Biochemist: What is the target, and where does the binder sit?

Structural biologist: It is a SpoU-type tRNA/rRNA methyltransferase domain protein from Phaeodactylibacter. The site is an exposed strand edge flanked by helices and loops. All structures here are computed, and every verdict on binding is a prediction from the modelled interface, not a measurement.

Biochemist: The target sequence is: MKERQLDFRDERPRDMELYLKDVRENRFPLSLLLDHVEDTRNLGALFRLADAARVQHLWALGKPDLFDSKIVRRVSRSAMAYVPHSAIGLNGARKLAQQQTLVALEITEHSIPYTEYQPQGPCILVIGNEKDGVSGELLALCQTSIHIPMYGVNTSMNVAMATAIAVYGLLARLYLPNLR

The starting minibinder is: MKTLLEQVAEEARKAGFKYFKVKPYEFNGLVAVKIYIADGDGDIDNMDEDDLVVTYVSTAKQAAKAIKLIKAK

Computed backbone of the complex, before any changes:
Amino acid sequence: MKERQLDFRDERPRDMELYLKDVRENRFPLSLLLDHVEDTRNLGALFRLADAARVQHLWALGKPDLFDSKIVRRVSRSAMAYVPHSAIGLNGARKLAQQQTLVALEITEHSIPYTEYQPQGPCILVIGNEKDGVSGELLALCQTSIHIPMYGVNTSMNVAMATAIAVYGLLARLYLPNLR
Amino acid sequence: MKTLLEQVAEEARKAGFKYFKVKPYEFNGLVAVKIYIADGDGDIDNMDEDDLVVTYVSTAKQAAKAIKLIKAK
Repeated sequence: MKERQLDFRDERPRDMELYLKDVRENRFPLSLLLDHVEDTRNLGALFRLADAARVQHLWALGKPDLFDSKIVRRVSRSAMAYVPHSAIGLNGARKLAQQQTLVALEITEHSIPYTEYQPQGPCILVIGNEKDGVSGELLALCQTSIHIPMYGVNTSMNVAMATAIAVYGLLARLYLPNLR
Repeated sequence: MKTLLEQVAEEARKAGFKYFKVKPYEFNGLVAVKIYIADGDGDIDNMDEDDLVVTYVSTAKQAAKAIKLIKAK
């Protein structure tokens, strides 16, 4: 049997308006909190990931006008219109931690492989920037840390790539088996 | 029928925020809103960045969920 690539018309839902409403309102109970992630390529990749994975909310600790940037809007494309998102300060991050479990994506003294993490409810995956990783202030708010096991010579990978692995790993194990 | 902007403002008021600003927001023809929320006594334009939350949503349900998570009990 020969395979063919589907074009976008073959994949389009028959009732687009209902589908887009579903995309906006029925999202997985996994959110992201970006710790000063300001590189536009990584932000664009993370928005496209958050759209594809129906991430509940994308939170960014950083400048209040981060998402008003013309470059950020361009690299995020349509994902920015569907993925609910916020720019917050540190006190906002502390309030999130009082309401939902924060889990850092970071290699730490007691971190566990991402494949072993079992959230008991909605959680927020905390993503560090390329320079400094996850700050001490945010690590202190996290219940635990998870990591992607590394089998090479480098101790880290690109933050957007690491996030994609962790997000889809969690979806595949925890949430997607229940959708059908 | 209430607009999305009015619905989002109502969610902020229900949550008890004293200072918030809601603006229309559009991306490629898609209607959304941007809301500035501060939990404090100060003017939004002069708030400490640590207390400011700027949220972008396209439904009232998204707004309600986000606003609830950042409101102190």

How do they meet?

Structural biologist: The binder's third strand pairs with the target backbone at His85, Ala87 and Gly89, with its second helix alongside. From here on, substituted residues are the binder's and their contact partners are the target's.

Biochemist: Take proline in place of loop residue Glu49, arginine in place of helical Lys65, and glutamine in place of terminal Lys73. The originals respectively touch Pro64, hydrogen-bond to Gln56 and graze Gln99.

Structural biologist: Predicted affinity rises, making this the best design so far. Arg65 keeps the hydrogen bond and adds packing against Gln56, while Pro49 and Gln73 only brush the target. Arginine's broad, flat tip may help, though no substitution is isolated.

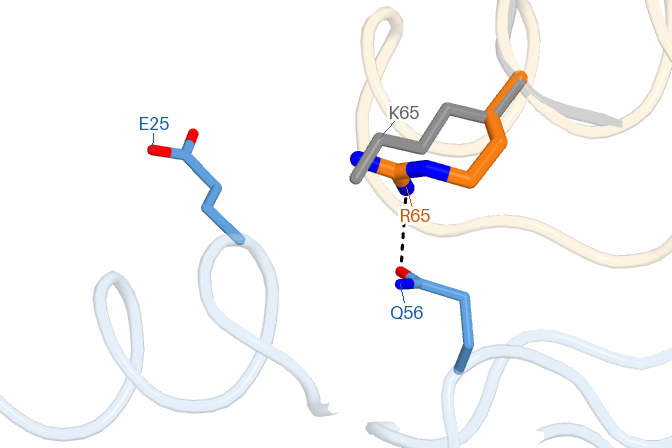
Arginine in place of Lys65 near target Glu25 and Gln56, with the old side chain gray, the new orange and target residues blue. Throughout, dashed lines are the polar contacts of just the one model drawn; the discussion ignores those that don't recur across predictions.

Biochemist: What about methionine in place of Leu30, proline in place of Ala66, and alanine in place of Gln73? Leu30 rests against Ala81 and Tyr82; the others make glancing contacts.

Structural biologist: Predicted affinity holds about level, so none is kept. Met30 retains leucine's partners, Pro66 meets His57 and Trp59, and Ala73 meets Lys95 and Gln98. Proline's cost in a helix might offset the added packing.

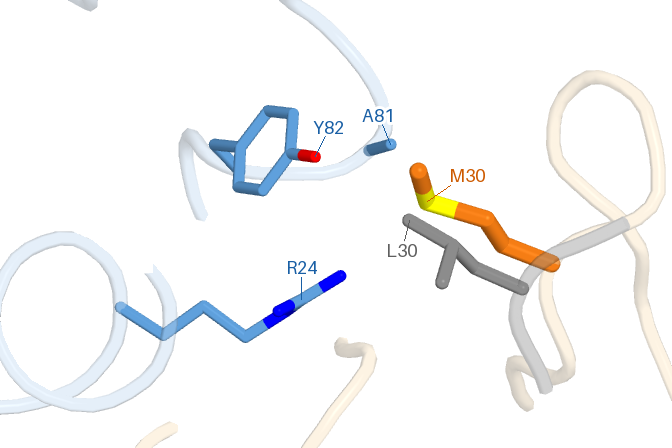
Methionine in place of Leu30, with target Arg24, Ala81 and Tyr82.

Biochemist: And lysine in place of Gln7 in the first helix, histidine in place of Ala32 in the second strand, and aspartate in place of loop residue Asn46? None steadily touches the target.

Structural biologist: This variant is predicted to bind better and becomes the best design so far. The new residues make no steady contact either. Binder Ile37 gains packing against Lys95, but the contacts don't really explain the improvement.

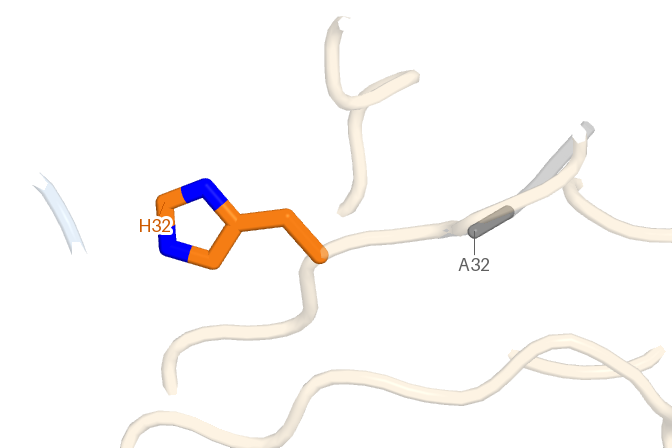
Histidine in place of Ala32, with the old binder overlaid on the new pose and no target residue close enough to draw.

Biochemist: Consider isoleucine in place of Phe20 and lysine in place of Gly42, both off the interface, with valine in place of helical Ile70, which contacts Lys95.

Structural biologist: Predicted affinity falls, so they are dropped. Val70 lies against Trp59 and Leu96 instead. Positions 20 and 42 still touch nothing, but losing an aromatic strand residue or a flexible loop glycine could unsettle the binder's fold.

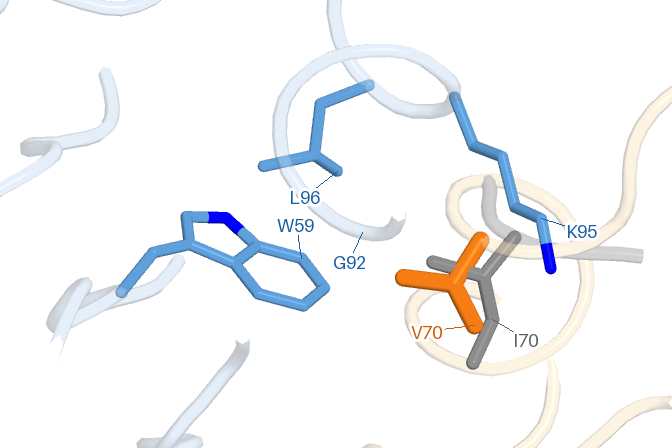
Valine in place of Ile70, with target Trp59, Gly92, Lys95 and Leu96.

Biochemist: Suppose valine in place of Ile70 comes with alanine in place of Leu5, which has no partner, and of Phe27, whose loop meets Arg73.

Structural biologist: Predicted binding is essentially unchanged, and nothing carries forward. Val70 again finds Trp59 and Leu96, and Ala27 just grazes Ala81. Apparently neither Ile70 nor the Phe27 ring is indispensable.

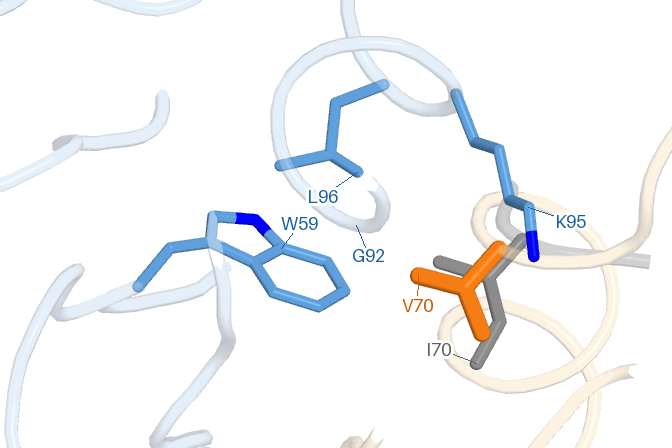
Valine in place of Ile70, beside target Trp59, Gly92, Lys95 and Leu96.

Biochemist: Then alanine in place of Phe27 again, with alanine in place of Val22 and glutamate in place of Lys23, first-strand residues without target contacts?

Structural biologist: That is predicted to bind worse and is set aside. Ala27 nestles against Ala81. Since it was tolerated before, suspicion falls on the strand substitutions, perhaps acting through the fold.

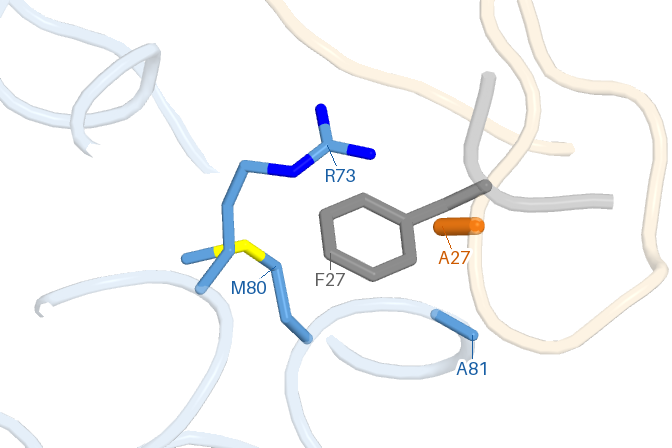
Alanine in place of Phe27, with target Arg73, Met80 and Ala81.

Biochemist: How about tyrosine in place of Val54, tryptophan in place of Ser58, and asparagine in place of Lys61? Val54 pairs with Ala87 and touches Pro64, Ser58 hydrogen-bonds to Arg24, and Lys61 engages Glu25.

Structural biologist: Predicted affinity falls sharply. Tyr54 keeps valine's contacts. Trp58 reaches Ala81 and leans on Arg24 without hydrogen-bonding to it, while Asn61 bonds to Glu25 but loses the packing. Crowding, or removing a positive charge near that glutamate, may be responsible.

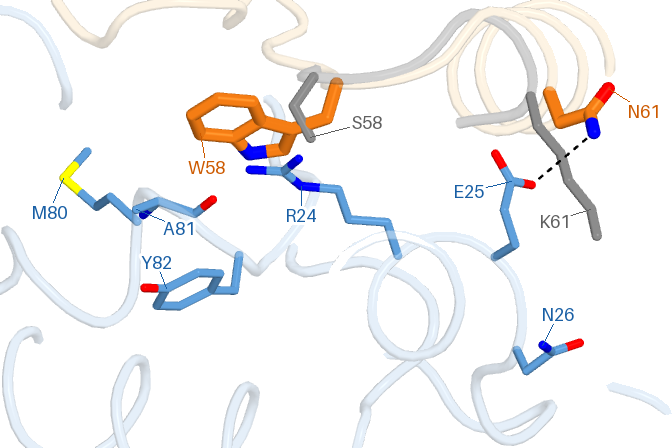
Tryptophan in place of Ser58 and asparagine in place of Lys61, near target Arg24, Glu25 and Ala81.

Biochemist: Take lysine in place of both Phe27 and Leu52, and serine in place of Ile37. Phe27 meets Arg73, Leu52 covers Pro64 from the pairing strand, and Ile37 touches Asn91 and Lys95.

Structural biologist: The variant is predicted to bind far worse. Lys27 puts like charge beside Arg73, Ser37 loses contact, and Lys52 stays against Pro64. Repulsion and lost hydrophobic packing are plausible causes.

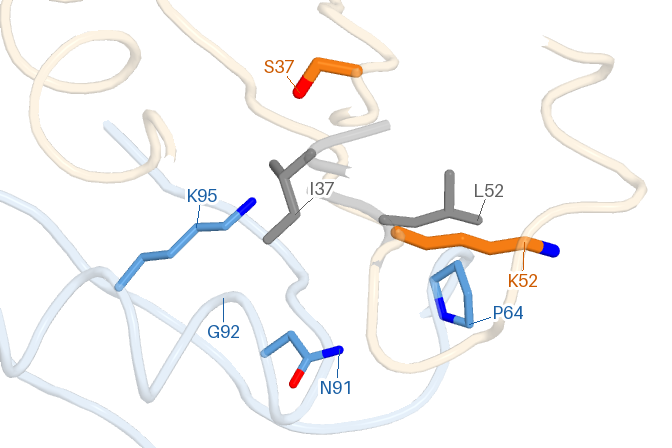
Lysine in place of Leu52 and serine in place of Ile37, with target Pro64, Asn91 and Lys95.

Biochemist: What of glutamate in place of Val53, threonine in place of Tyr56, and valine in place of Ile70? Val53 touches Ile88 and Ile70 touches Lys95; Tyr56 packs against Phe67 and His85 and hydrogen-bonds to Asp68.

Structural biologist: There is a large fall in predicted affinity. Thr56 holds His85 but loses Phe67 and Asp68, Glu53 sets a charge against nonpolar Ile88, and Val70 meets Trp59. Either strand substitution could be costly.

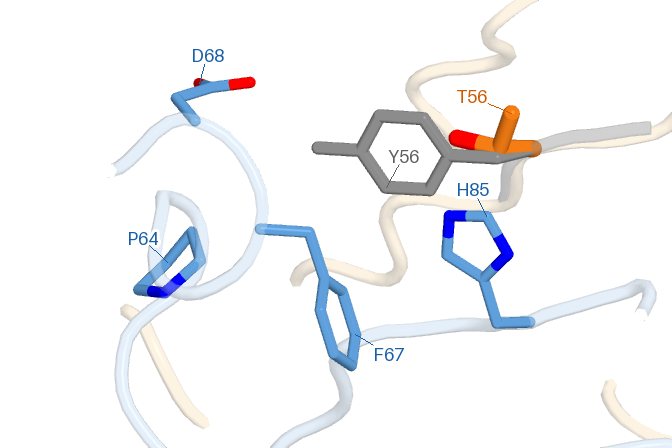
Threonine in place of Tyr56, with target Phe67, Asp68 and His85.

Biochemist: Now valine in place of Leu52, lysine in place of Ala66, and phenylalanine in place of Gln73? The first two touch Pro64 and Trp59 respectively; Gln73 skims Lys95 and Gln98.

Structural biologist: Predicted binding is much worse, although Phe73 settles among Trp59, Ile88 and Leu96. Val52 keeps its partners, Lys66 turns to Pro84, and binder Ile37 loses its contacts. The new ring may displace existing packing.

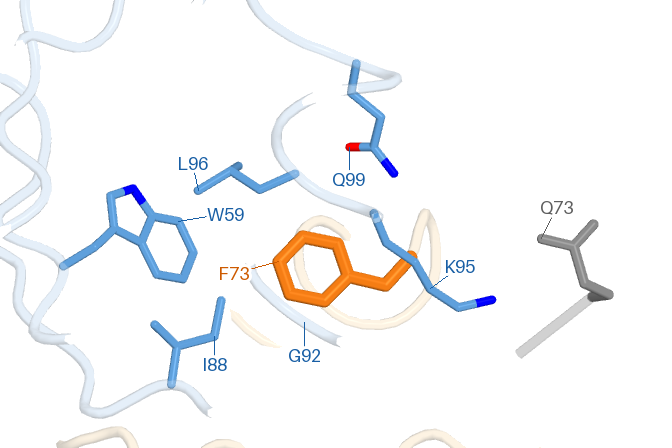
Phenylalanine in place of Gln73, near target Trp59, Ile88 and Leu96, with the old binder overlaid on the new pose.

Biochemist: And leucine in place of Tyr56, histidine in place of Ser58, and isoleucine in place of Gln73? The originals include the hydrogen-bond partners of Asp68 and Arg24.

Structural biologist: Predicted affinity drops steeply. Leu56 still touches Phe67 and His85 but cannot bond to Asp68. His58 bonds to the Ala81 backbone instead of Arg24, and Ile73 touches nothing steadily. Packing alone may not replace those polar links.

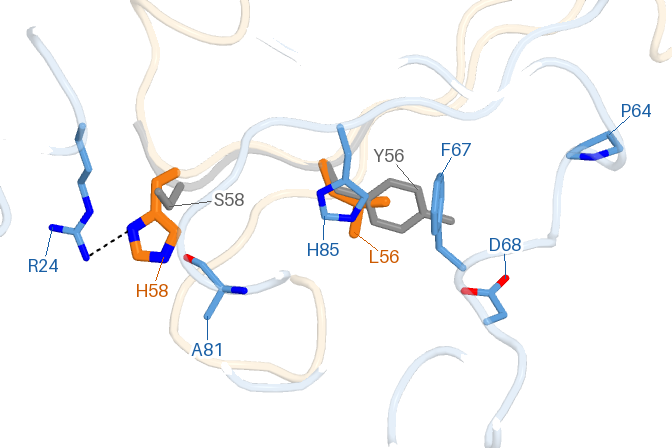
Leucine in place of Tyr56 and histidine in place of Ser58, with target Arg24, Phe67, Asp68 and His85.

Biochemist: Consider tryptophan in place of Tyr25, methionine in place of Leu30, and phenylalanine in place of Val53. Tyr25 bonds to the Phe67 backbone and touches Arg73; the others meet Ala81 and Ile88 respectively.

Structural biologist: It is predicted to bind far worse. Trp25 keeps Arg73 but loses the hydrogen bond. Phe53 spreads onto Trp59 and Ser86, while binder Val54 leaves Pro64, suggesting crowding. Met30, which adds His85, was tolerated earlier.

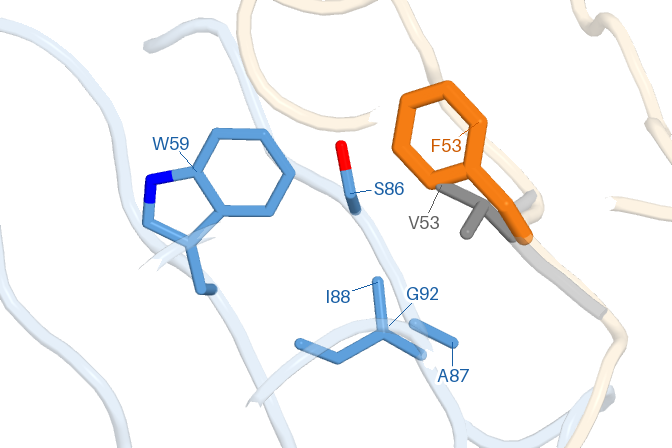
Phenylalanine in place of Val53, with target Trp59, Ser86 and Ile88.

Biochemist: What about glutamine in place of Phe27, threonine in place of Leu52, and glutamate in place of Ser58, at the Arg73, Pro64 and Arg24 contacts respectively?

Structural biologist: Predicted affinity falls, despite a salt bridge from Glu58 to Arg24. Gln27 loses contact, and binder Lys61 and Gln62 lose hydrogen bonds to the target backbone. Thr52 still touches Pro64, but probably covers it less well than leucine.

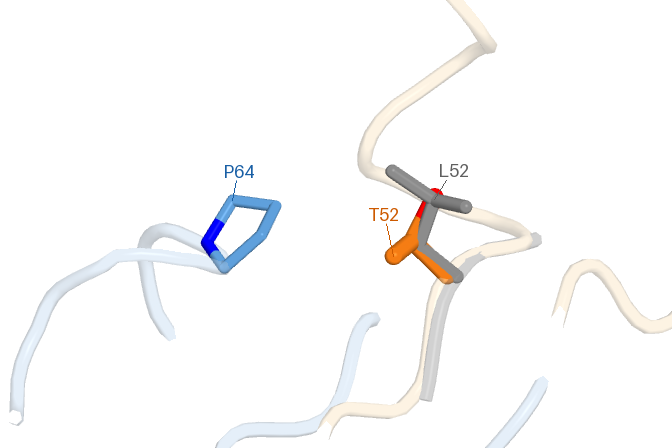
Threonine in place of Leu52, beside target Pro64.

Biochemist: Take arginine in place of Glu26, lysine in place of Tyr56, and phenylalanine in place of Gln62. Glu26 has no steady partner, Tyr56 spans Phe67, Asp68 and His85, and helical Gln62 touches Pro84 and bonds to the Arg24 backbone.

Structural biologist: Predicted binding is far worse. The model cannot place the binder reliably, so new contacts are unknown. Removing two hydrogen-bonding anchors together is a possible cause.

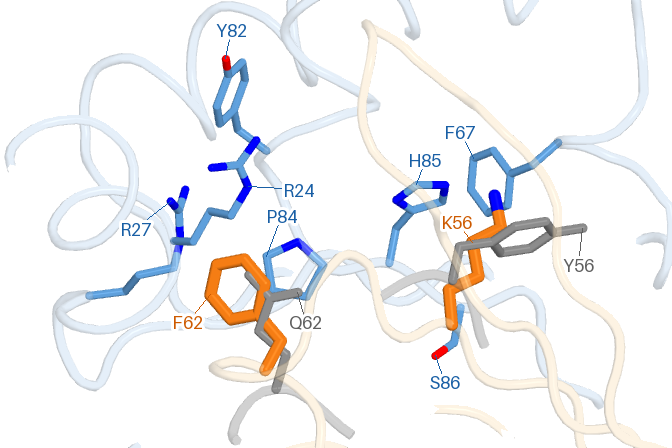
Lysine in place of Tyr56 and phenylalanine in place of Gln62, overlaid on the earlier pose near target Arg24, Phe67 and His85.

Biochemist: And tryptophan in place of Ile37, phenylalanine in place of Val53, and asparagine in place of Tyr56? The originals cover Asn91 and Lys95, Ile88, and the Phe67 patch.

Structural biologist: This is predicted to bind worse. Trp37 loses contact, Phe53 extends to Gly92 and Lys95, and Asn56 retains only His85. Losing tyrosine's reach again seems a likely contributor.

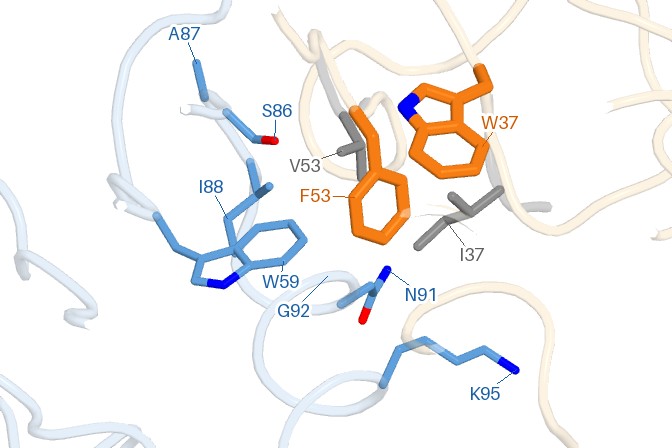
Phenylalanine in place of Val53 and tryptophan in place of Ile37, with target Ile88, Asn91 and Lys95.

Biochemist: How about leucine in place of Phe27 and of Gln62, with tyrosine in place of Asp51? Phe27 meets Arg73, Gln62 bonds to the Arg24 backbone, and Asp51 to Asn91.

Structural biologist: Predicted affinity falls a long way. The binder shifts, and none of the new residues holds a steady contact. The lost hydrogen bonds may have helped fix its position.

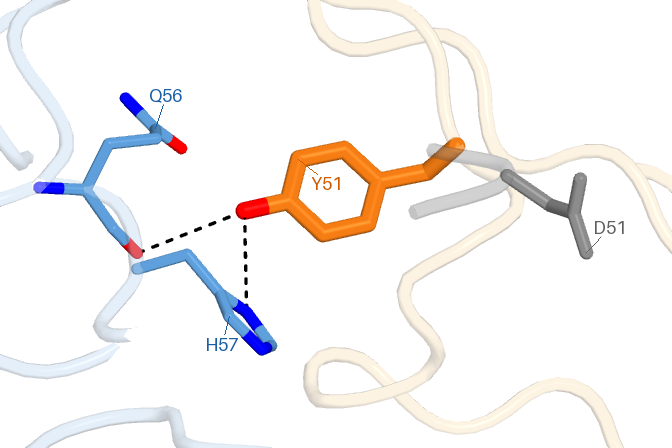
Tyrosine in place of Asp51, near target Gln56 and His57, with the old binder overlaid on the new pose.

Biochemist: Which design is best overall?

Structural biologist: The third variant, carrying Lys7, His32, Asp46, Pro49, Arg65 and Gln73. It is predicted to bind far better than the start, with a confidently modelled interface. Its sequence is: MKTLLEKVAEEARKAGFKYFKVKPYEFNGLVHVKIYIADGDGDIDDMDPDDLVVTYVSTAKQAARAIKLIKAQ

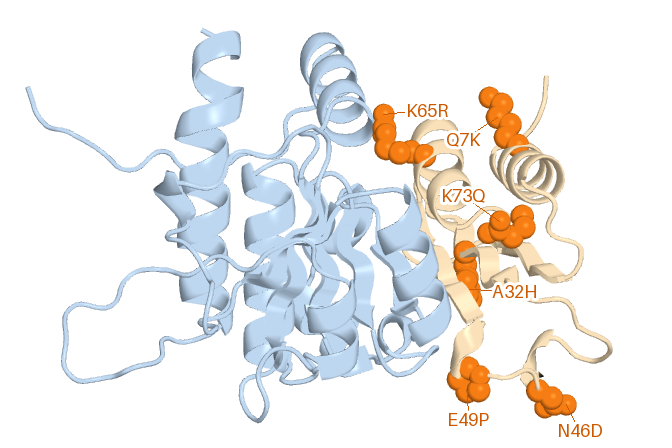
The final complex, target pale blue and binder pale orange, with side chains that differ from the start as orange spheres.

Biochemist: So what does this target want?

Structural biologist: The predictions favor a paired strand with modest hydrophobic side chains: binder Leu52 and Val54 against target Pro64, and Val53 against Ile88. Binder Tyr56 supplies both a ring for Phe67 and His85 and a hydroxyl for Asp68. Around that strand, they favor hydrogen bonding from binder Tyr25, Asp51, a small Ser58, Lys61, Gln62 and Arg65, plus aliphatic packing from Ile37. They disfavor added bulk or charge along the strand, positive charge near target Arg73, and trading hydrogen bonds for hydrophobic contact. Because substitutions came in groups, each preference remains an inference.